# Reading a minibinder's interface with a WYL domain protein

The starting design is a 67-residue minibinder with three helices, set against a WYL domain-containing protein from Desulfotruncus arcticus.

Target sequence: MEKDLEKRWGISSDQELDVVIHFKSTTWHRTALERLRADVSRRQVCNNNCKLANQEDGSIILYDKVEGLSEFAHWIRSYGDAAEIVKPESLREIMAGTGRKMLERYGQGGRGNE

Starting design: SIDYDNLNPSEKEVAQAISDAFYESYKEGDEDILPELLDRVVADFAGDPANLKFILKVMEDWDEKYQ

Co-folded model of the target and the binder:
Amino acid sequence: MEKDLEKRWGISSDQELDVVIHFKSTTWHRTALERLRADVSRRQVCNNNCKLANQEDGSIILYDKVEGLSEFAHWIRSYGDAAEIVKPESLREIMAGTGRKMLERYGQGGRGNE
Amino acid sequence: SIDYDNLNPSEKEVAQAISDAFYESYKEGDEDILPELLDRVVADFAGDPANLKFILKVMEDWDEKYQ
């Protein structure tokens, strides 16, 4: 098993990082954005760092300061295609792995050799 | 990218199933079940090759945005 990586998992201190997430505002994503606003309202009760900024094009930017990027990614992933991580790069890499694994699983039969 | 406002009815069903899988993974609190939930979406819809092609397009779009 991935023994040494699992030991690093046990190191407890997470650094607080600034996160920036872009939410697209298409008609199809409207329900996700309504849920986002409700979720952020609840999150803001005890979190002064969590903010939404409406953009001129109708999209929304979420700003926050986060410890534990994996748990945060888990939440943001629930918005599916509506959300794109802008910062930080470590969070973008967490999100990238989701699609890559599925594409490798189901796309291999139609491609050339690896 | 995918034009979600112009999906045909079959694509809407598939897109909704994918969205539900991401949300269910979050509600379960277990990141590890997402691959299994997405496998179920493929099993449910990929009897029609057009649906499989659309699923792959959604996954490619995801991968591309983070490149």

The binder's N-terminal loop and helix 1 meet the target's W28, and helix 1 continues past the target's H74, W75 and S78. Helices 2 and 3 lie along the target helix that carries M95, G99, M102 and Y106. Near the binder's C-terminus, K65 and Y66 hydrogen-bond to the backbone of a target strand at A83 and I85.

All structures and effects on binding here are computed predictions, with nothing measured in the lab. Each design makes substitutions in the template, the best binder so far, and is compared with it.

## Helix 3 and the N-terminal loop

Consider W62F with K65Q, a pair predicted to make binding much worse. In helix 3, W62 spans the target's R77, G80, M95, T98 and G99 and hydrogen-bonds to the M95 backbone. Phenylalanine has no ring NH for that bond and touches only G80, D81 and T98. Q65 also lets go of the target's A83 and E84, so either substitution could be responsible.

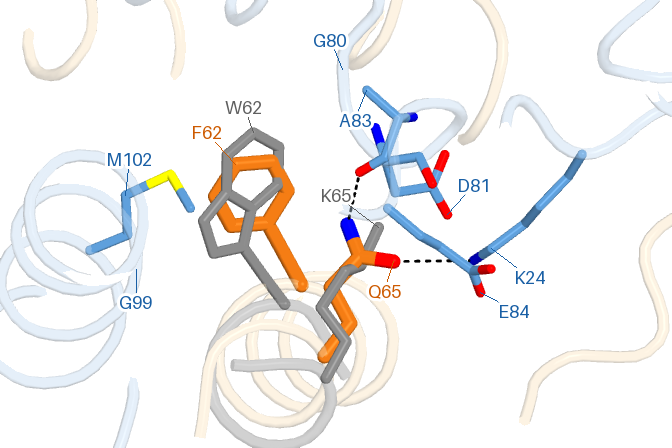
W62F and K65Q near the target's G80, D81, A83 and E84, with old side chains gray, new ones orange and target residues blue. In every panel, a dashed line is a polar contact in that particular model; the discussion ignores those that don't recur across predictions.

K12Q plus W62F against the template is a predicted tie. Position 12, in helix 1, goes from no steady contact to grazing the target's W28. F62 again lacks the hydrogen bond but this time stays against the target's M95. That bond appears dispensable, which shifts suspicion for the previous result toward K65Q or the combination.

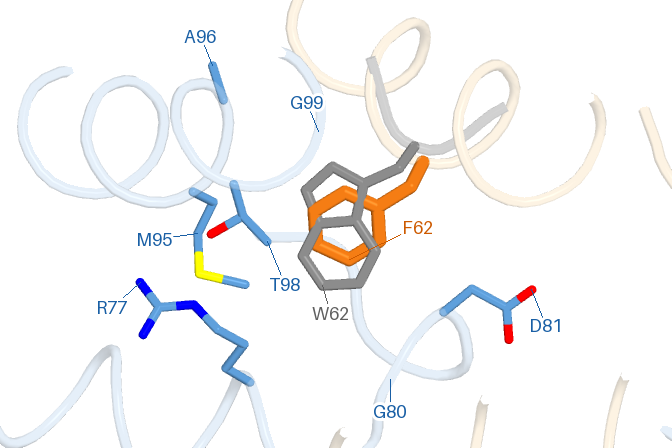
W62F among the target's R77, G80, M95, T98 and G99.

With Y4W and S25Y, the binder is expected to grip the target far less well. Y4, in the N-terminal loop, rests on the target's W28 and H29 and hydrogen-bonds to D81. Tryptophan loses both H29 and the bond, and the binder's neighboring D5 loses its bonds to the target backbone. A disturbed loop may outweigh the new packing of Y25, in helix 1, on the target's H74.

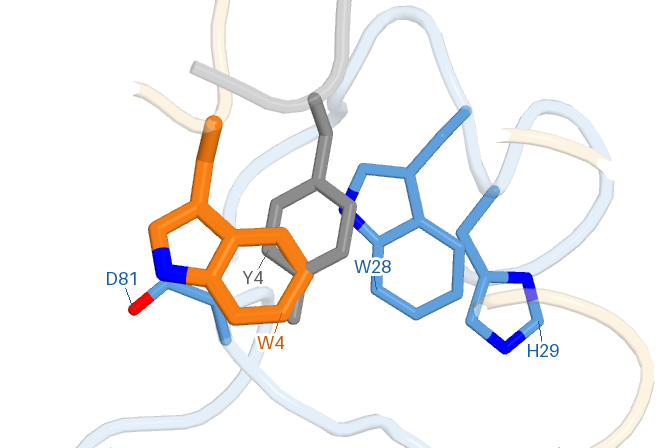
Y4W beside the target's W28, H29 and D81.

If I2V and K65Q are made, predicted binding falls sharply. I2, in the opening loop, has no steady target contact, while K65 holds the target's strand. The variant cannot be placed on the target with confidence, so there are no new contacts to explain the result, though K65Q has now appeared in two large drops.

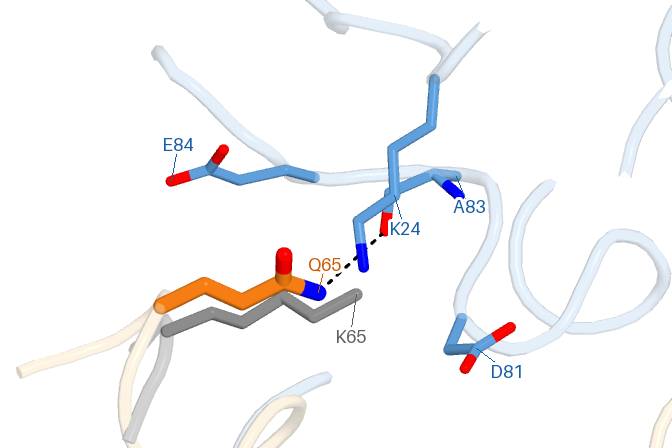
K65Q with the target's K24, D81, A83 and E84.

Consider P35F, M59L and W62F, which together tend to improve predicted binding. In helix 2, P35 only brushes the target's R105, whereas F35 lies against K101, M102 and R105. The long stems of lysine and arginine make good surfaces for a ring. L59 keeps the target's M102 and adds Y106, and F62 settles on T98, G99 and M102. The gain plausibly comes from this shared nonpolar cover around M102. All three substitutions enter the template.

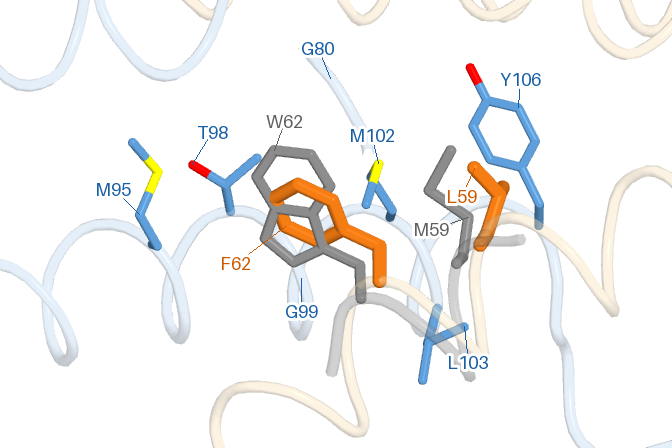
W62F and M59L along the target's T98, G99, M102 and Y106.

Between Y4F, Y23T and E60W and the new template, the predicted advantage goes to the template. F4 lacks the hydroxyl that bonds to the target's D81, and it slips off H29. In helix 1, the short T23 hardly reaches the target's R35, where tyrosine packed. W60, in helix 3, meets the same target L103 as glutamate did, apparently offering little in return.

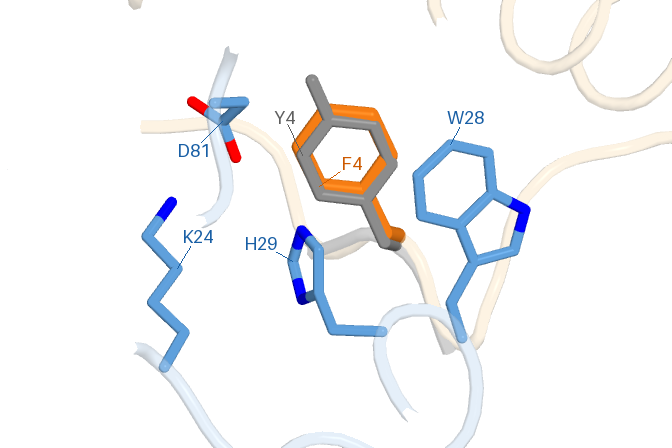
Y4F near the target's W28, H29 and D81.

## Aromatic side chains across the interface

With Y23E and F62M, the modelled grip is far weaker. E23 keeps contact with the target's R35 and adds a salt bridge. M62, however, leaves the target's T98, G99 and M102 for G80 and D81. A flexible chain may cover that helix less well than a flat ring, though the loss of the ring at 23 could also matter.

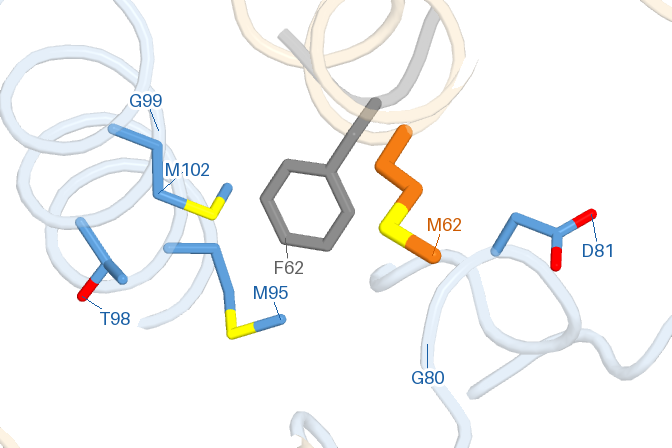
F62M with the target's G80, D81, T98, G99 and M102.

If F35D and F62W are made, the binder is predicted to bind less well. D35 forms a salt bridge with the target's K101 but gives up the packing on M102 and R105. W62 recovers its original contacts, including the M95 backbone bond, yet no longer touches M102. Both positions leaving that target methionine is a plausible cost.

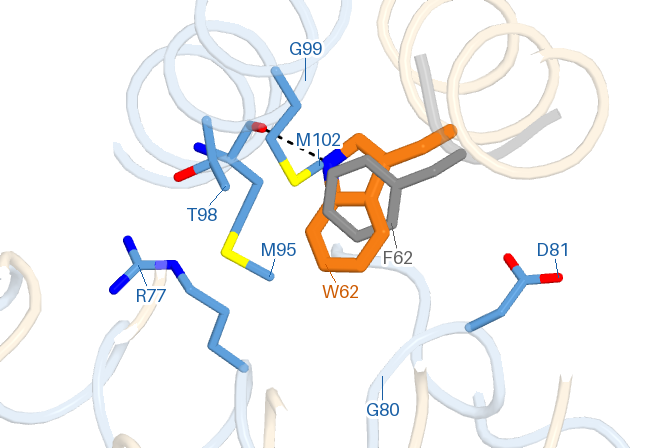
F62W beside the target's R77, G80, M95, G99 and M102.

Consider K12Y with Y66V, which is expected to weaken binding. Y12 rests on the target's W28, as lysine does in this template. The larger change is at the end of helix 3, where Y66 contacts the target's E84, I85, R92, M95 and A96 and bonds to the I85 backbone. Valine keeps only M95 and A96, and is probably too short to bridge helix and strand.

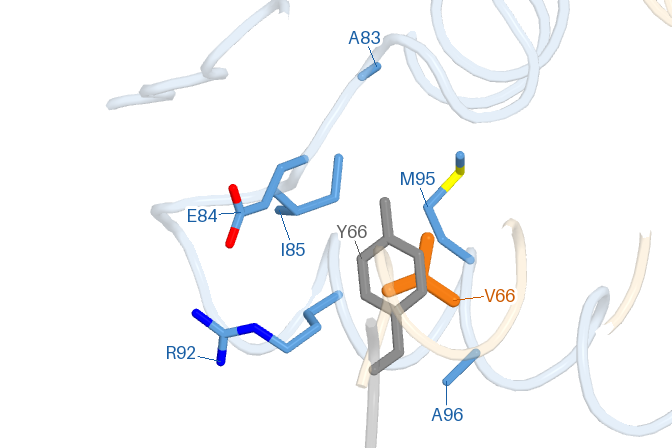
Y66V among the target's E84, I85, R92, M95 and A96.

## Around the target's W28 and W75

Comparing Y4M plus L38V with the template, the prediction strongly favors the template. M4 retains the target's W28 but loses H29 and D81, and the binder's K12 and Q16 come away from W28. In helix 2, the shorter V38 keeps the target's Y106 but drops M102. Two separate patches thin out, and either could account for the decline.

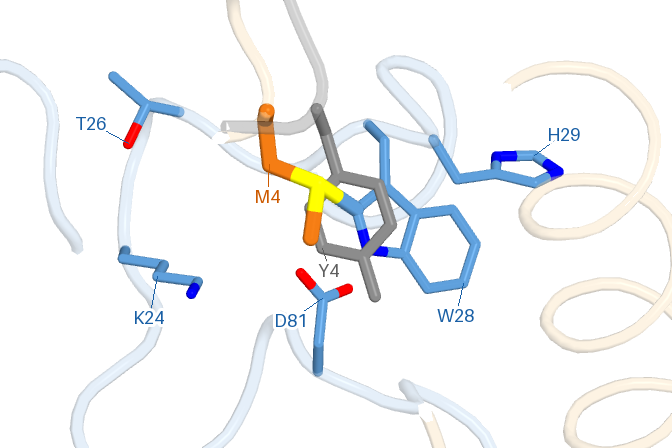
Y4M next to the target's W28, H29 and D81.

With S19D and D63A, the binder is predicted to hold the target better. S19, in helix 1, has no steady contact, but D19 hydrogen-bonds to the target's W28, whose ring NH suits a carboxylate. In helix 3, A63 touches the target's G99 and L103 just as aspartate did, without pressing a charge against that nonpolar surface. The binder's E31 also gains a salt bridge to the target's R77. Either substitution may help, and both join the template.

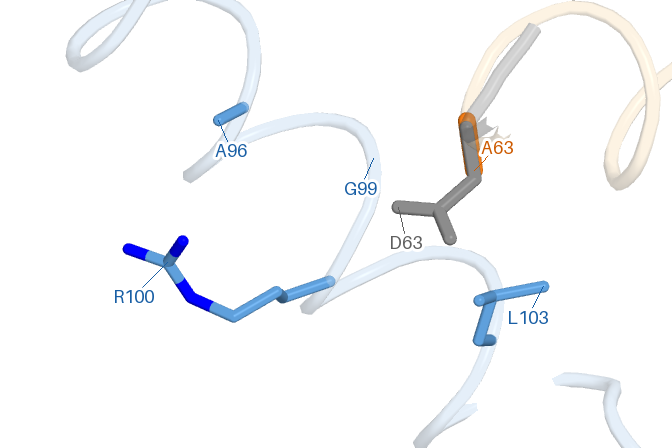
D63A facing the target's A96, G99, R100 and L103.

If Y26F and K65T are made, the binder should bind about equally well by prediction. F26, in helix 1, keeps tyrosine's contacts with the target's H74, W75 and S78, so the hydroxyl seems unnecessary. T65 loses lysine's bonds to the target's D81 and A83, but also removes a positive charge near the target's K24. Those effects may offset each other. The template stays as it is.

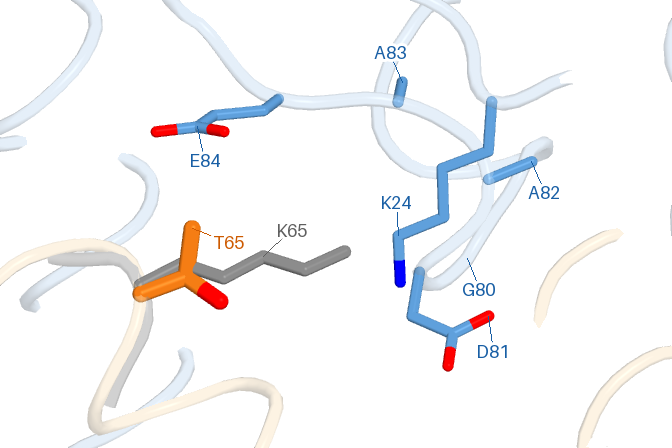
K65T near the target's K24, D81, A83 and E84.

Consider D19I with Y26L, a pair that tends to lower predicted binding. I19 still touches the target's W28 but cannot hydrogen-bond to it. L26 meets the same target H74, W75 and S78 as the aromatic side chains did. The missing bond is the clearer loss, although leucine may also fit this aromatic patch less closely than a ring.

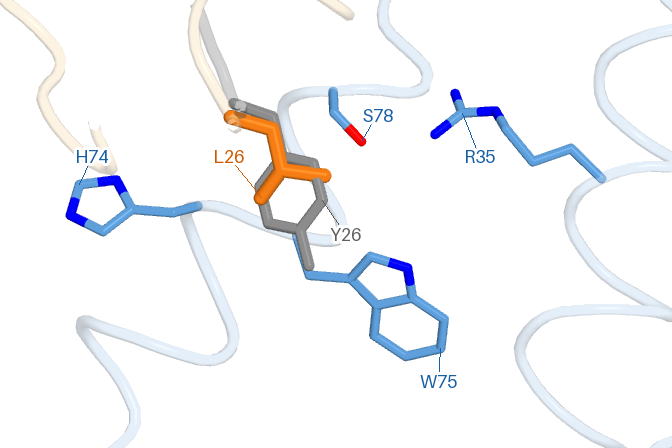
Y26L against the target's H74, W75 and S78.

## The target's D81 loop and the neighboring helices

D61N plus K65Q comes out level with the template in predicted binding. In helix 3, D61 sits near the target's like-charged D81, and N61 turns that encounter into a hydrogen bond. Q65 gives up the salt bridge to D81 but bonds to the target's K24 and keeps A83 and E84. Glutamine is tolerated in this setting, so its earlier showings seem to depend on the surrounding sequence.

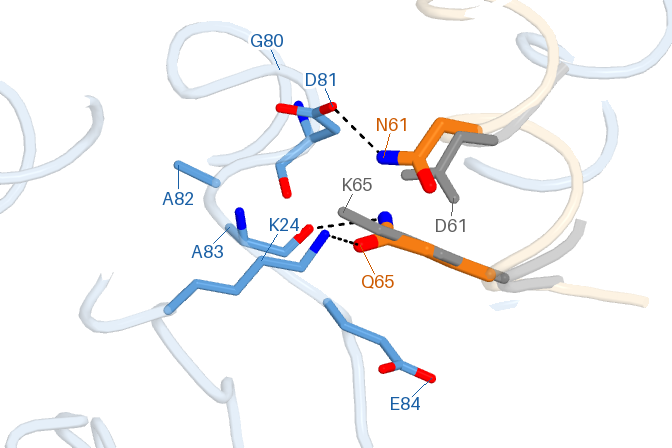
K65Q and D61N with the target's K24, D81, A83 and E84.

With K12Q, L38M and K65Q, the computed grip loosens. Q12 stays on the target's W28 and M38 on its Y106. Q65 again loses the target's D81, this time with no bond to K24 and no N61 to compensate. The binder's A63 also comes off the target's L103. These losses may add up, but the contacts single out no one substitution.

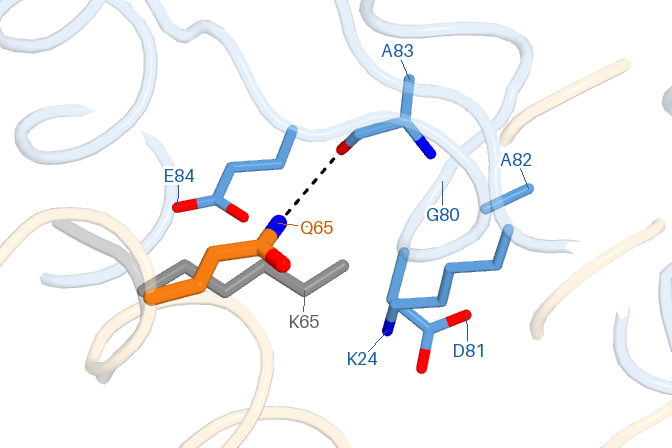
K65Q beside the target's K24, D81, A83 and E84.

If Q16W, D61N and F62N are made, weaker binding is predicted. W16, in helix 1, touches the target's W28 as glutamine did, and N61 again bonds to the target's D81. The small, polar N62 merely grazes G80 and D81, abandoning the target's M95, T98, G99 and M102. Uncovering that largely nonpolar stretch is the likeliest cost.

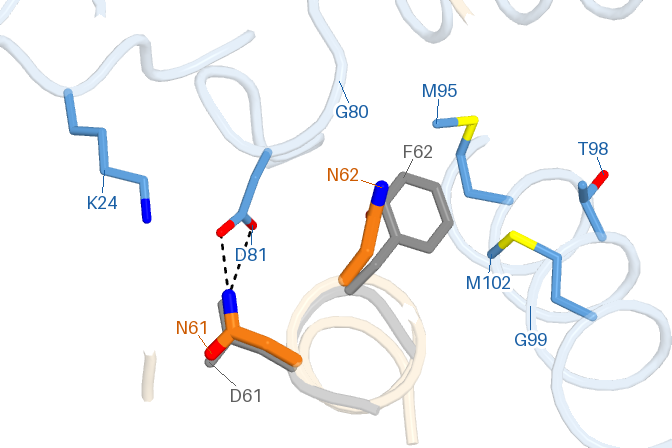
F62N and D61N near the target's G80, D81, M95, G99 and M102.

Consider Y4F, A15E and F62Y, which together reduce predicted binding. F4 keeps its packing but cannot bond to the target's D81. E15 puts a charge against the target's W28, where helix 1 had a small alanine. Y62 holds the target's G80 and M102 but leaves M95, T98 and G99, perhaps because its hydroxyl fits poorly there. Any of the three could contribute.

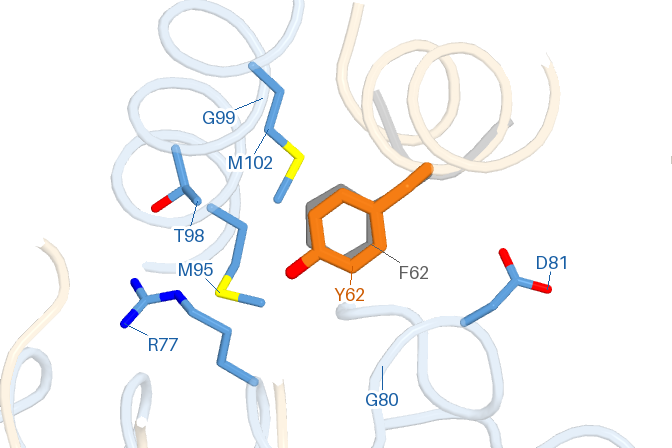
F62Y among the target's G80, M95, T98, G99 and M102.

For E31N plus D39W against the template, the predicted edge lies with the template. Both positions are acidic residues of helix 2. E31 forms salt bridges with the target's R77 and K101 and bonds to T98, whereas N31 reaches only R77. W39 packs on the target's Y106 but forfeits the salt bridge to R105. This positively charged flank probably prefers acidic partners.

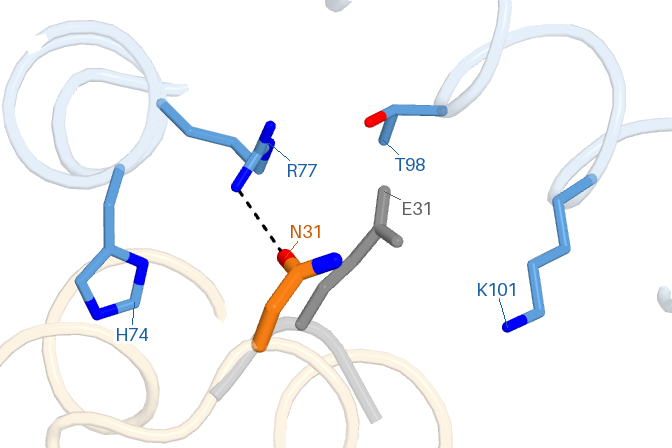
E31N with the target's R77, T98 and K101.

With F35D and F62W, now in the template carrying D19 and A63, the modelled grip is about unchanged. D35 leaves the target's K101 and M102 but stays on R105. This time W62 covers the target's M102 along with M95, T98 and G99, and bonds to the G80 backbone. That retained cover may explain why the same pair fares differently here. The template is kept.

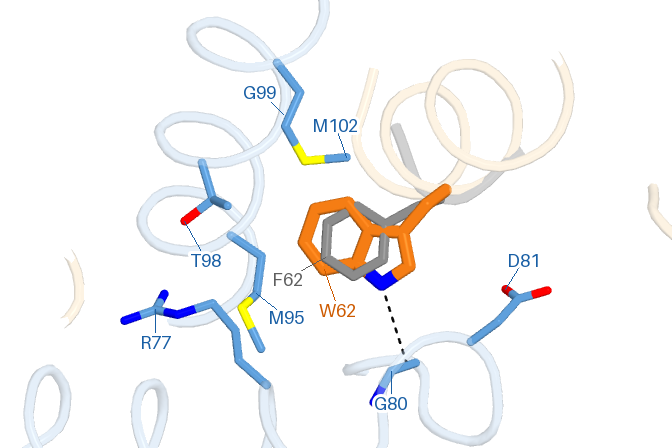
F62W along the target's G80, M95, T98, G99 and M102.

## The whole interface

The best design carries S19D, P35F, M59L, W62F and D63A. It is predicted to bind far better than the start, in a confidently modelled pose.

Final design: SIDYDNLNPSEKEVAQAIDDAFYESYKEGDEDILFELLDRVVADFAGDPANLKFILKVLEDFAEKYQ

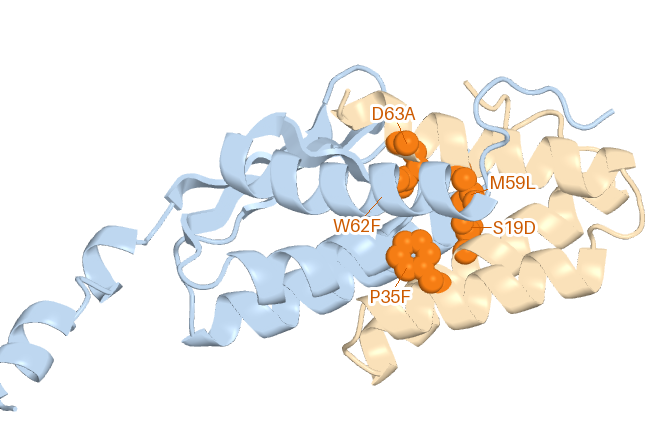
The final complex, with the target pale blue, the binder pale orange and side chains that differ from the start as orange spheres.

What the predictions favor most clearly is nonpolar cover along the target's helix from M95 to Y106. Binder position 62 suits phenylalanine or tryptophan, while designs with methionine, asparagine or tyrosine there all fall behind. The best design surrounds that ring with F35, L38, L59 and a small A63, although F35 is not essential in every setting. Acidic residues at 31 and 39 match the target's R77, K101 and R105.

Around the target's W28, the predictions favor Y4, whose hydroxyl reaches the target's D81, and a hydrogen-bond acceptor such as D19. They also favor tyrosine at 23 against the target's R35, either tyrosine or phenylalanine at 26, and Y66 to reach the target's strand. Lysine is the safer choice at 65, where replacements depend on context.

The changes to avoid are replacing Y4, shrinking the aromatic side chains at 23, 26, 62 and 66, and removing both acids at 31 and 39. Since every substitution was tried alongside others, each of these preferences remains an inference from predicted combinations.